Biochemist: The target is a His/Gly/Thr/Pro-type tRNA ligase C-terminal domain-containing protein from Cocleimonas: MYLSQSNIDELREKVEHGGGFQIALVPMQSETFLNVKLATDQLYQDLINEGLTVLVDDRKQKPQNKFEVIAFLKIHHRVVISSRSISAKVYEYKDLKTDEFEKIPQTSVVEFLKKRVFDAHNN

The starting binder is a nanobody: QVQLQESGGGLVQAGGSLRLSCAASGSLSSNYSMGWYRQAPGKQREFVAISLLEREYYAGSVKGRFTISRDNAKNTVYLQMNSLEPEDTAVYYCNVQLGDTQYWGQGTQVTVSA

Co-folded model of the target and the binder:
């Protein structure tokens, strides 16, 4: 699901009633960088095809504003996509429960996220 | 700095084919995207095709007719353009995205006559 400003309060109500998102994707400057937009859209499709629930915050906003909404929606797995991270062939993952950060190779990110979501569900 | 050299443009009749090439040189890392944009007279520059993270992406208007390919050893990207239509007439620009920086070629003219 792609976030809009008009949906934030409605989505919070869904989270409080047991409906929410497992993963947040945060593209940086996707309105300017086509590579960021394309990589984000592809990762989104790959993740929903695996049955994961995913929120994309591609709004033209400062990073901290996007991170505040992700926290407001109680999403625990955050992935940042930037033109610099694409050049390094990685995505920047943060576990928002533990505050741990990892750079994950683009070739393994789907399997990495599946495992983290599965492990969190069973613990 | 990155320099881009396009080649392969020209005049072709509708239904014909052209192959564009773009060689990149200069201060390149191993991790950059390469692609093609085009600008028709009186229009904004538009995306055509990009090679990104070992995948190929196309604008809807060219999908199935154009094929992008990349030779990483030569830092070169190609655009095979088949079934050309008069609406494909434009200046075609090579683009490299490296980190937060975009580099552009000077462009090569493609003209498709009816």
């Amino acid at each position: 699901m792609y976030l809009s400003q008009s949906n934030i309060d409605e989505l919070r109500e869904k989270v409080e009633h047991g409906g929410g998102f497992q993963i947040a994707l945060v593209p940086m400057q996707s309105e300017t960088f086509l590579n960021v937009k394309l990589a984000t859209d592809q990762l989104y499709q790959d993740l929903i095809n695996e049955g994961l629930t995913v929120l994309v915050d591609d709004r033209k906003q400062k990073p901290q504003n996007k991170f505040e909404v992700i926290a407001f929606l109680k999403i625990h797995h955050r992935v940042v996509i930037s033109s610099r991270s694409i050049s390094a062939k990685v995505y920047e993952y943060k576990d928002l429960k533990t505050d741990e950060f990892e750079k994950i190779p683009q070739t393994s990110v789907v399997e990495f996220l599946k495992k983290r979501v599965f492990d969190a569900h069973n613990n | 700095q990155v320099q881009l050299q396009e080649s392969g443009g020209g005049l072709v009749q509708a239904g014909g084919s052209l192959r564009l090439s773009c060689a990149a040189s200069g201060s390149l890392s191993s991790n950059y995207s390469m692609g093609w944009y085009r600008q028709a007279p009186g229009k904004q520059r538009e995306f055509v095709a990009i090679s990104l993270l070992e995948r190929e992406y196309y604008a809807g208007s060219v999908k199935g007719r154009f094929t992008i390919s990349r030779d990483n050893a030569k830092n070169t990207v190609y655009l095979q353009m088949n079934s050309l239509e008069p609406e494909d007439t434009a200046v075609y620009y090579c683009n490299v995205q490296l980190g937060d920086t975009q580099y552009w070629g000077q462009g090569t003219q493609v003209t498709v006559s009816a």

How does it sit?

Structural biologist: Every structure and outcome here is a computational prediction, not a measurement. Numbering is sequential along each chain, not an antibody scheme. The nanobody's CDR1 and CDR3 meet the target's helix bearing Ser83, Arg84 and Ser87, with CDR3 also reaching target Phe33. CDR2 lies against target Asn35, Leu38, Gln42, Asp46, Ile86 and Gln106, while framework Phe47 covers target Leu34.

Biochemist: Taking this as the parent sequence, consider Leu53Ile with Leu98Tyr. Binder Leu53 packs against target Ile86 and Gln106, while Leu98 only grazes target Ser87. Is the mutant predicted to be an improvement?

Structural biologist: No, a step backward. It has no reliable modelled pose, so contacts cannot explain the loss or assign it to either mutation.

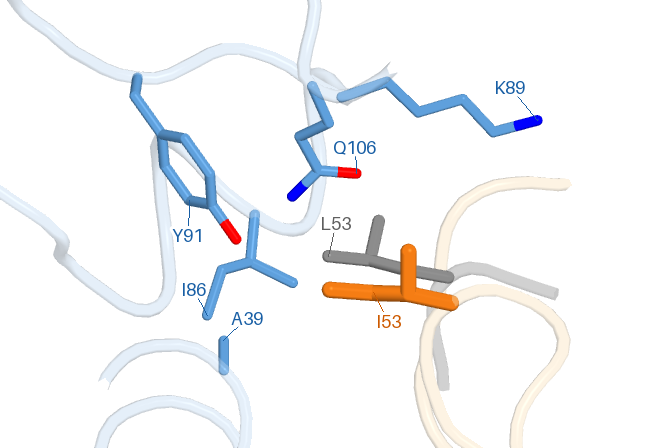
Leu53Ile near target Ile86 and Gln106, with the old side chain gray, the new one orange and target residues blue. Throughout, dashed lines are the polar contacts of just the one model drawn; the text follows the consensus of the predictions, so the two can differ.

Biochemist: Does Leu53Ile alone, at that same contact with target Ile86 and Gln106, bring stronger predicted binding?

Structural biologist: No, predicted binding weakens. Isoleucine keeps Gln106 but loses Ile86. It branches closer to the backbone than leucine, so shape probably matters here as well as hydrophobicity.

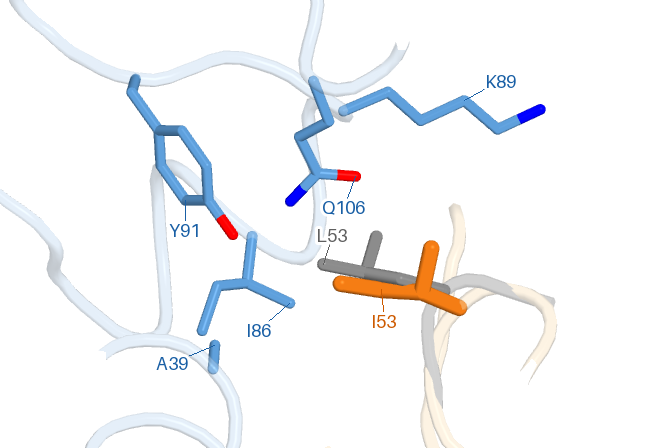
Leu53Ile with target Ile86, Tyr91 and Gln106.

Biochemist: Evaluate Tyr57Met with Gln97Trp. Binder Tyr57 rests on target Leu38; Gln97 lies against target Phe33 and Asn35 and hydrogen-bonds to Ser83. Better, worse or equivalent?

Structural biologist: A far worse binder, by prediction, with no dependable pose. Losing the ring at 57 or adding so much bulk at 97 could be responsible.

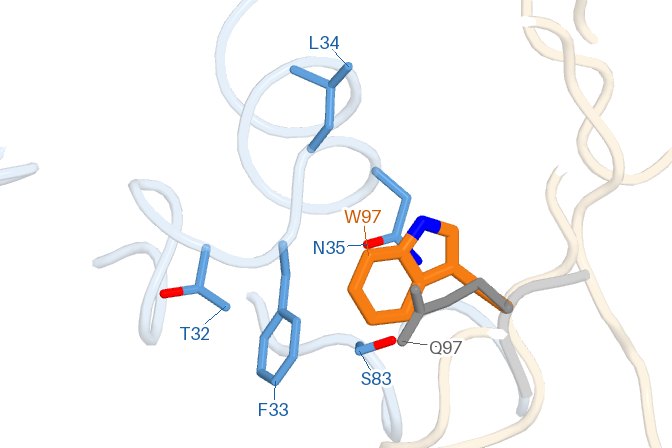
Gln97Trp with target Phe33, Leu34, Asn35 and Ser83.

Biochemist: Gln97Phe replaces the same glutamine beside target Phe33, Asn35 and Ser83. Is the modelled binding tighter or looser?

Structural biologist: Tighter in the model, and this becomes the parent sequence. Phenylalanine gives up the Ser83 hydrogen bond but packs against Phe33, Leu34 and Asn35. Binder Gln102 also gains contact with target Phe33 and a hydrogen bond to the Thr32 backbone. Covering this largely nonpolar patch seems worth more than the lost bond.

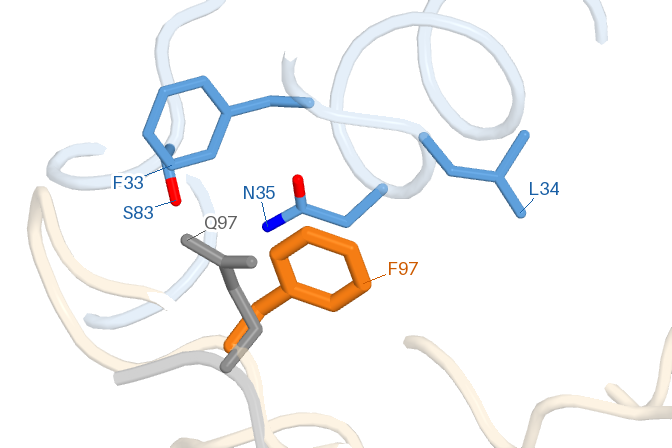
Gln97Phe with target Phe33, Leu34, Asn35 and Ser83.

Biochemist: Binder Leu53 touches target Ile86 and Gln106, and the Gly99 backbone hydrogen-bonds to target Ser83 and Ser87. What is Leu53Trp with Gly99Gln expected to do to the complex?

Structural biologist: Weaken it, the prediction says. Gln99 keeps those backbone bonds. Trp53 adds target Ala39, Lys89 and Tyr91 and a hydrogen bond to the Ile86 backbone, while binder Leu52 loses contact with target Leu38. The large ring may displace its neighbor, though neither mutation is isolated. More contacts need not mean a better fit.

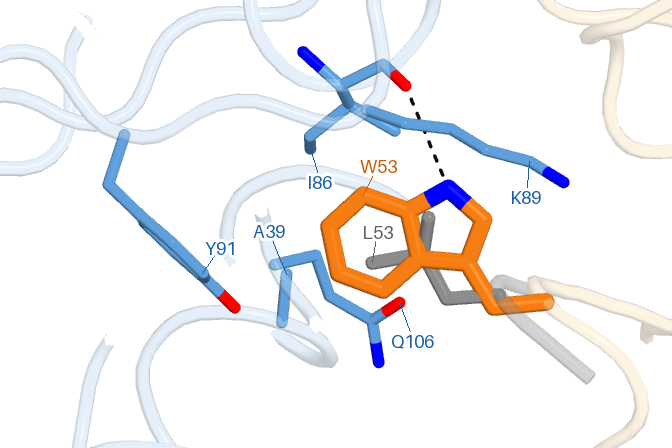
Leu53Trp with target Ala39, Ile86, Lys89, Tyr91 and Gln106.

Biochemist: Arg55Gly, Tyr57Phe and Phe97Leu come together. The old residues touch target Gln42, Leu38 and the Phe33 to Asn35 patch, respectively. Is that a predicted improvement?

Structural biologist: No, a large step backward, and the modelled pose changes. Gly55 has no stable contact, Phe57 lands on target Ile8, Asp9 and Phe72, and Leu97 on target Glu68 and Ala71. Altering several anchors at once probably undermines the original placement.

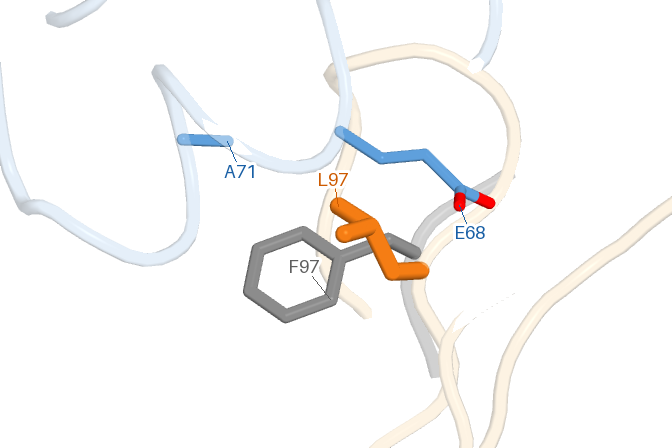
Phe97Leu with target Glu68 and Ala71, the old binder superimposed on the new pose.

Biochemist: Does Phe97Trp, where the binder's ring covers target Phe33, Leu34 and Asn35, give stronger computed binding?

Structural biologist: No, computed binding weakens greatly, and no credible pose emerges. Both mutants with tryptophan here fare badly, suggesting that its double ring exceeds the available space.

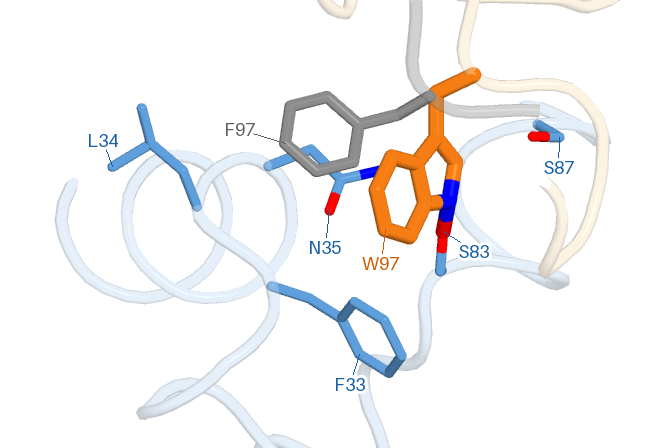
Phe97Trp with target Phe33, Leu34, Asn35, Ser83 and Ser87.

Biochemist: How do you rate Tyr57Ile with Asp100Gln? Binder Tyr57 leans on target Leu38, and Asp100 forms a salt bridge with target Arg84.

Structural biologist: A much worse predicted binder, without a trustworthy pose. Neutral glutamine cannot preserve the charge pairing, and isoleucine lacks tyrosine's broad face. Either loss might matter.

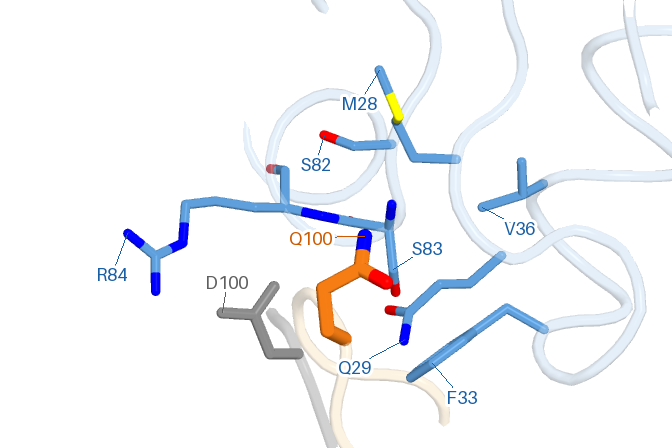
Asp100Gln near target Phe33, Ser83 and Arg84, the mutant superimposed on the earlier design's pose.

Biochemist: Gly99Leu adds a side chain where the binder's backbone bonds to target Ser83 and Ser87. Tighter or looser?

Structural biologist: Predicted tighter, so it joins the parent sequence. Those bonds persist, while leucine packs against Ser87 and gains a backbone-to-backbone hydrogen bond with target Arg84. It probably adds buried surface and may steady the loop, since glycine is so flexible.

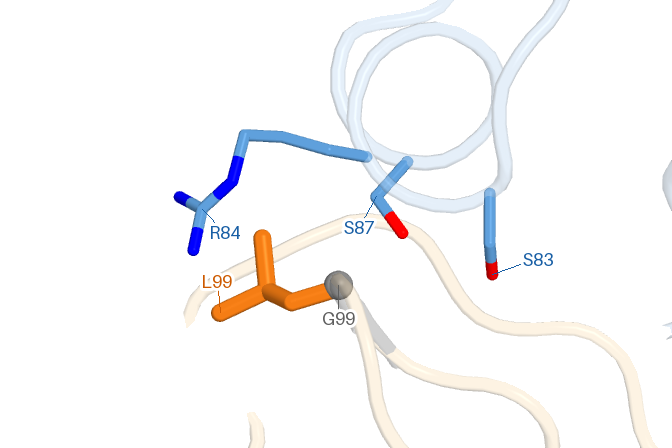
Gly99Leu with target Ser83, Arg84 and Ser87.

Biochemist: Binder Leu98 only brushes target Ser87. What does Leu98Phe do to the strength of the complex?

Structural biologist: Nothing notable in the prediction, so leucine stays. The ring packs against Ser87, but binder Asn31 loses a backbone hydrogen bond to that serine. Gain and loss may cancel.

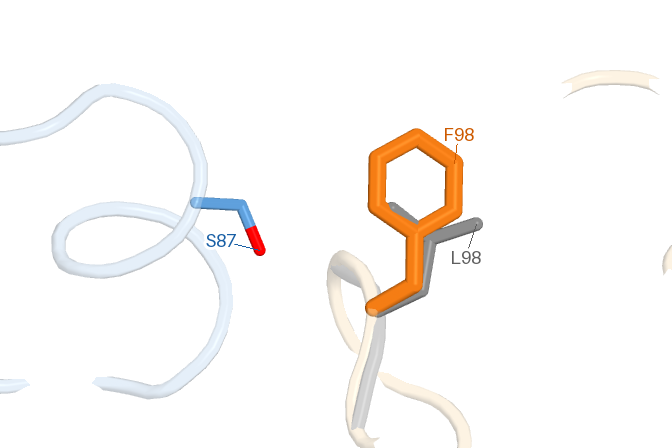
Leu98Phe with target Ser87.

Biochemist: Take Phe97Gln, Leu99Tyr and Gln102Lys. Binder Phe97 covers target Phe33 to Asn35, Leu99 bonds to target Ser83, Arg84 and Ser87, and Gln102 to the target's Thr32 backbone. Is this expected to improve on the parent sequence?

Structural biologist: No, it is predicted to be far worse, and its placement is uncertain. Restoring glutamine at 97 undoes an earlier gain, which probably contributes, but the other mutations' effects cannot be separated.

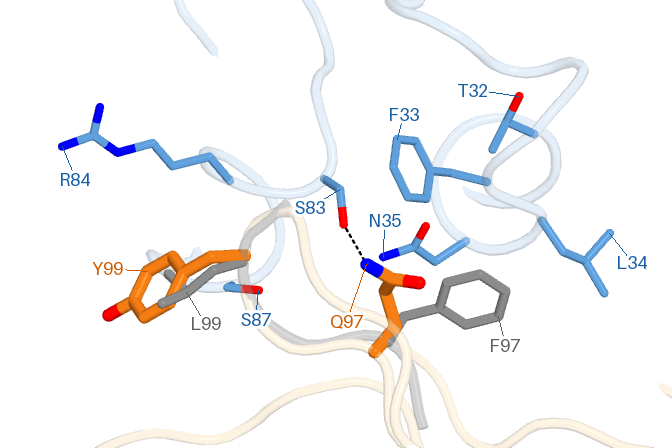
Phe97Gln and Leu99Tyr with target Phe33, Asn35, Ser83, Arg84 and Ser87.

Biochemist: Does Leu53Tyr, replacing the leucine against target Ile86 and Gln106, strengthen modelled binding?

Structural biologist: No, modelled binding weakens. Tyrosine keeps both partners, and binder Leu52 even gains target Ala39, so the contacts don't explain it. Together with the isoleucine and tryptophan mutants, this suggests a preference for leucine's size and shape.

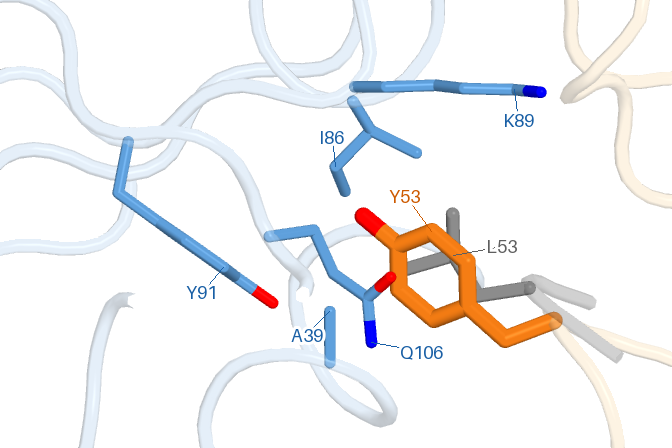
Leu53Tyr with target Ala39, Ile86 and Gln106.

Biochemist: Assess Ser30Gln with Asn31Glu. Binder Ser30 hardly reaches target Ser87, while Asn31 hydrogen-bonds to it through the backbone and lies against both it and target Lys89.

Structural biologist: A better predicted binder, and both mutations enter the parent sequence. Gln30 packs against Ser87, and Glu31 keeps the old contacts while adding a salt bridge to Lys89. Binder Leu52 loses contact with target Leu38. The charge pairing is an attractive explanation, but Gln30 may share the credit.

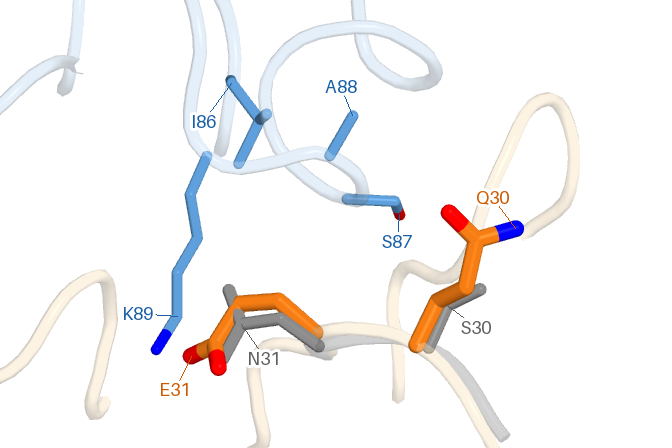
Ser30Gln and Asn31Glu with target Ser87 and Lys89.

Biochemist: Now Gln30Leu, Phe97Ile and Thr101Asp. Binder Gln30 rests on target Ser87, Phe97 covers target Phe33, Leu34 and Asn35, and Thr101 skims Phe33. Is the expected binding tighter or looser?

Structural biologist: Tighter, by prediction, and all three carry forward. Leu30 stays on Ser87, Ile97 keeps Phe33 and Asn35 but not Leu34, and Asp101 remains marginal. Binder Leu99 loses its backbone bond with target Arg84. These contacts don't account for the gain, and no mutation can be singled out, but position 97 apparently need not be aromatic.

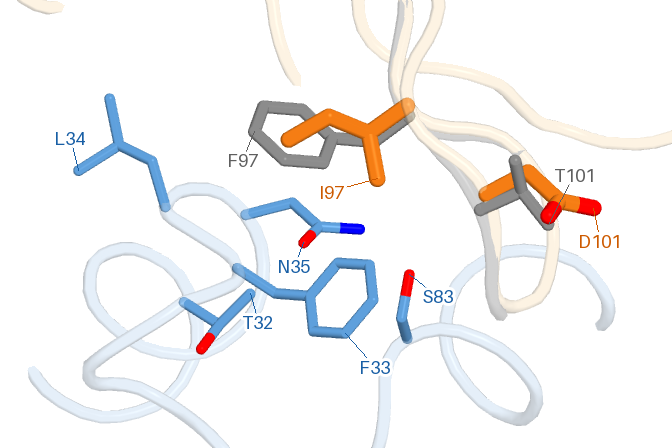
Phe97Ile and Thr101Asp with target Phe33, Leu34 and Asn35.

Biochemist: Binder Leu52 sits against target Asn35. How does Leu52Met affect the strength of the complex?

Structural biologist: The computed strength is about the same, so leucine remains. Methionine keeps Asn35 and extends to target Leu38 and Ala39. Perhaps the cost of ordering its flexible chain offsets the extra packing.

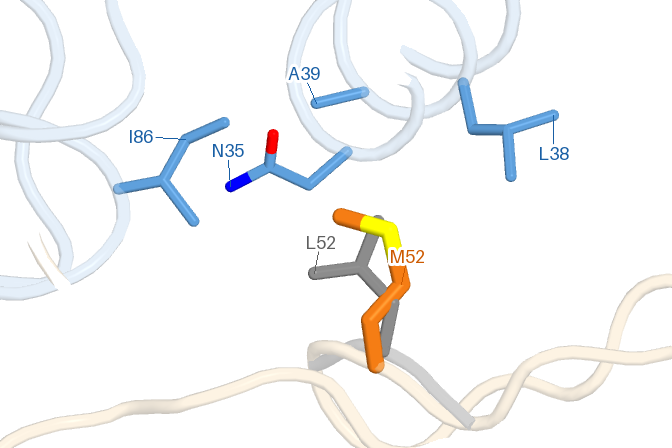
Leu52Met with target Asn35, Leu38 and Ala39.

Biochemist: Binder Asp101 scarcely touches target Phe33. Is Asp101Ile predicted to be an improvement?

Structural biologist: No, the predictions are roughly equal, and aspartate stays. Isoleucine makes just as little contact. Swapping a charge for a hydrophobic group to so little effect suggests this position contributes little directly.

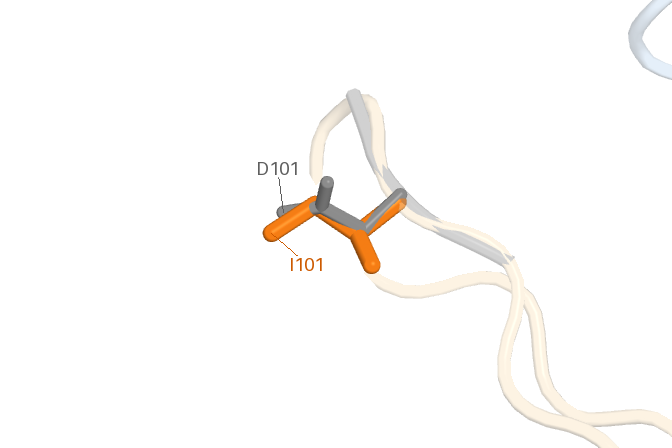
Asp101Ile, with no target residue near enough to be drawn.

Biochemist: Which design comes out best overall?

Structural biologist: The one carrying Ser30Leu, Asn31Glu, Gln97Ile, Gly99Leu and Thr101Asp. It is predicted to bind far better than the start, with a confidently modelled interface. Its sequence is: QVQLQESGGGLVQAGGSLRLSCAASGSLSLEYSMGWYRQAPGKQREFVAISLLEREYYAGSVKGRFTISRDNAKNTVYLQMNSLEPEDTAVYYCNVILLDDQYWGQGTQVTVSA

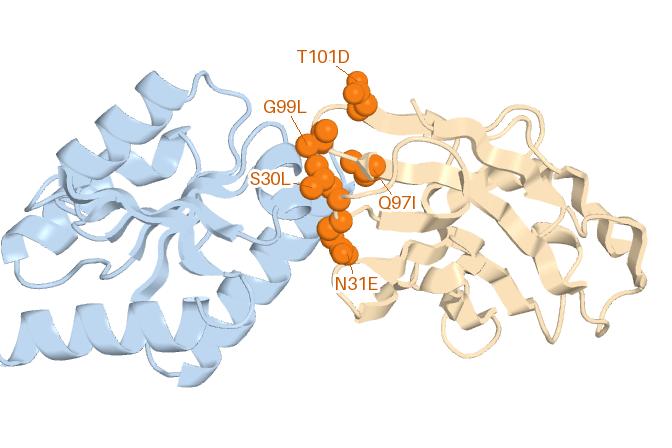
The whole final complex, with the target pale blue, the binder pale orange and side chains that differ from the start as orange spheres.

Biochemist: So what does this target want from a binder?

Structural biologist: The predictions favor a moderately sized hydrophobic residue at binder position 97, phenylalanine or, alongside other mutations, isoleucine, against target Phe33 and Asn35. They favor leucine at 53 against target Ile86 and Gln106, and leucine at 99, whose backbone bonds to target Ser83 and Ser87. Acidic residues at 31 and 100 pair with target Lys89 and Arg84, though neither is tested alone.

The favored design also has binder Leu30 on target Ser87, Phe47 on Leu34, Arg55 on Gln42, Tyr57 on Leu38 and Gln102 on Thr32 and Phe33. Positions 52, 98 and 101 look more forgiving.

The predictions argue against tryptophan at 97 and against isoleucine or aromatic rings at 53. They also suggest caution with Tyr57, since every mutant replacing it fares much worse, although always with other mutations present. Side chains that fit and preserve the backbone hydrogen bonds to the target's serines are favored over sheer bulk.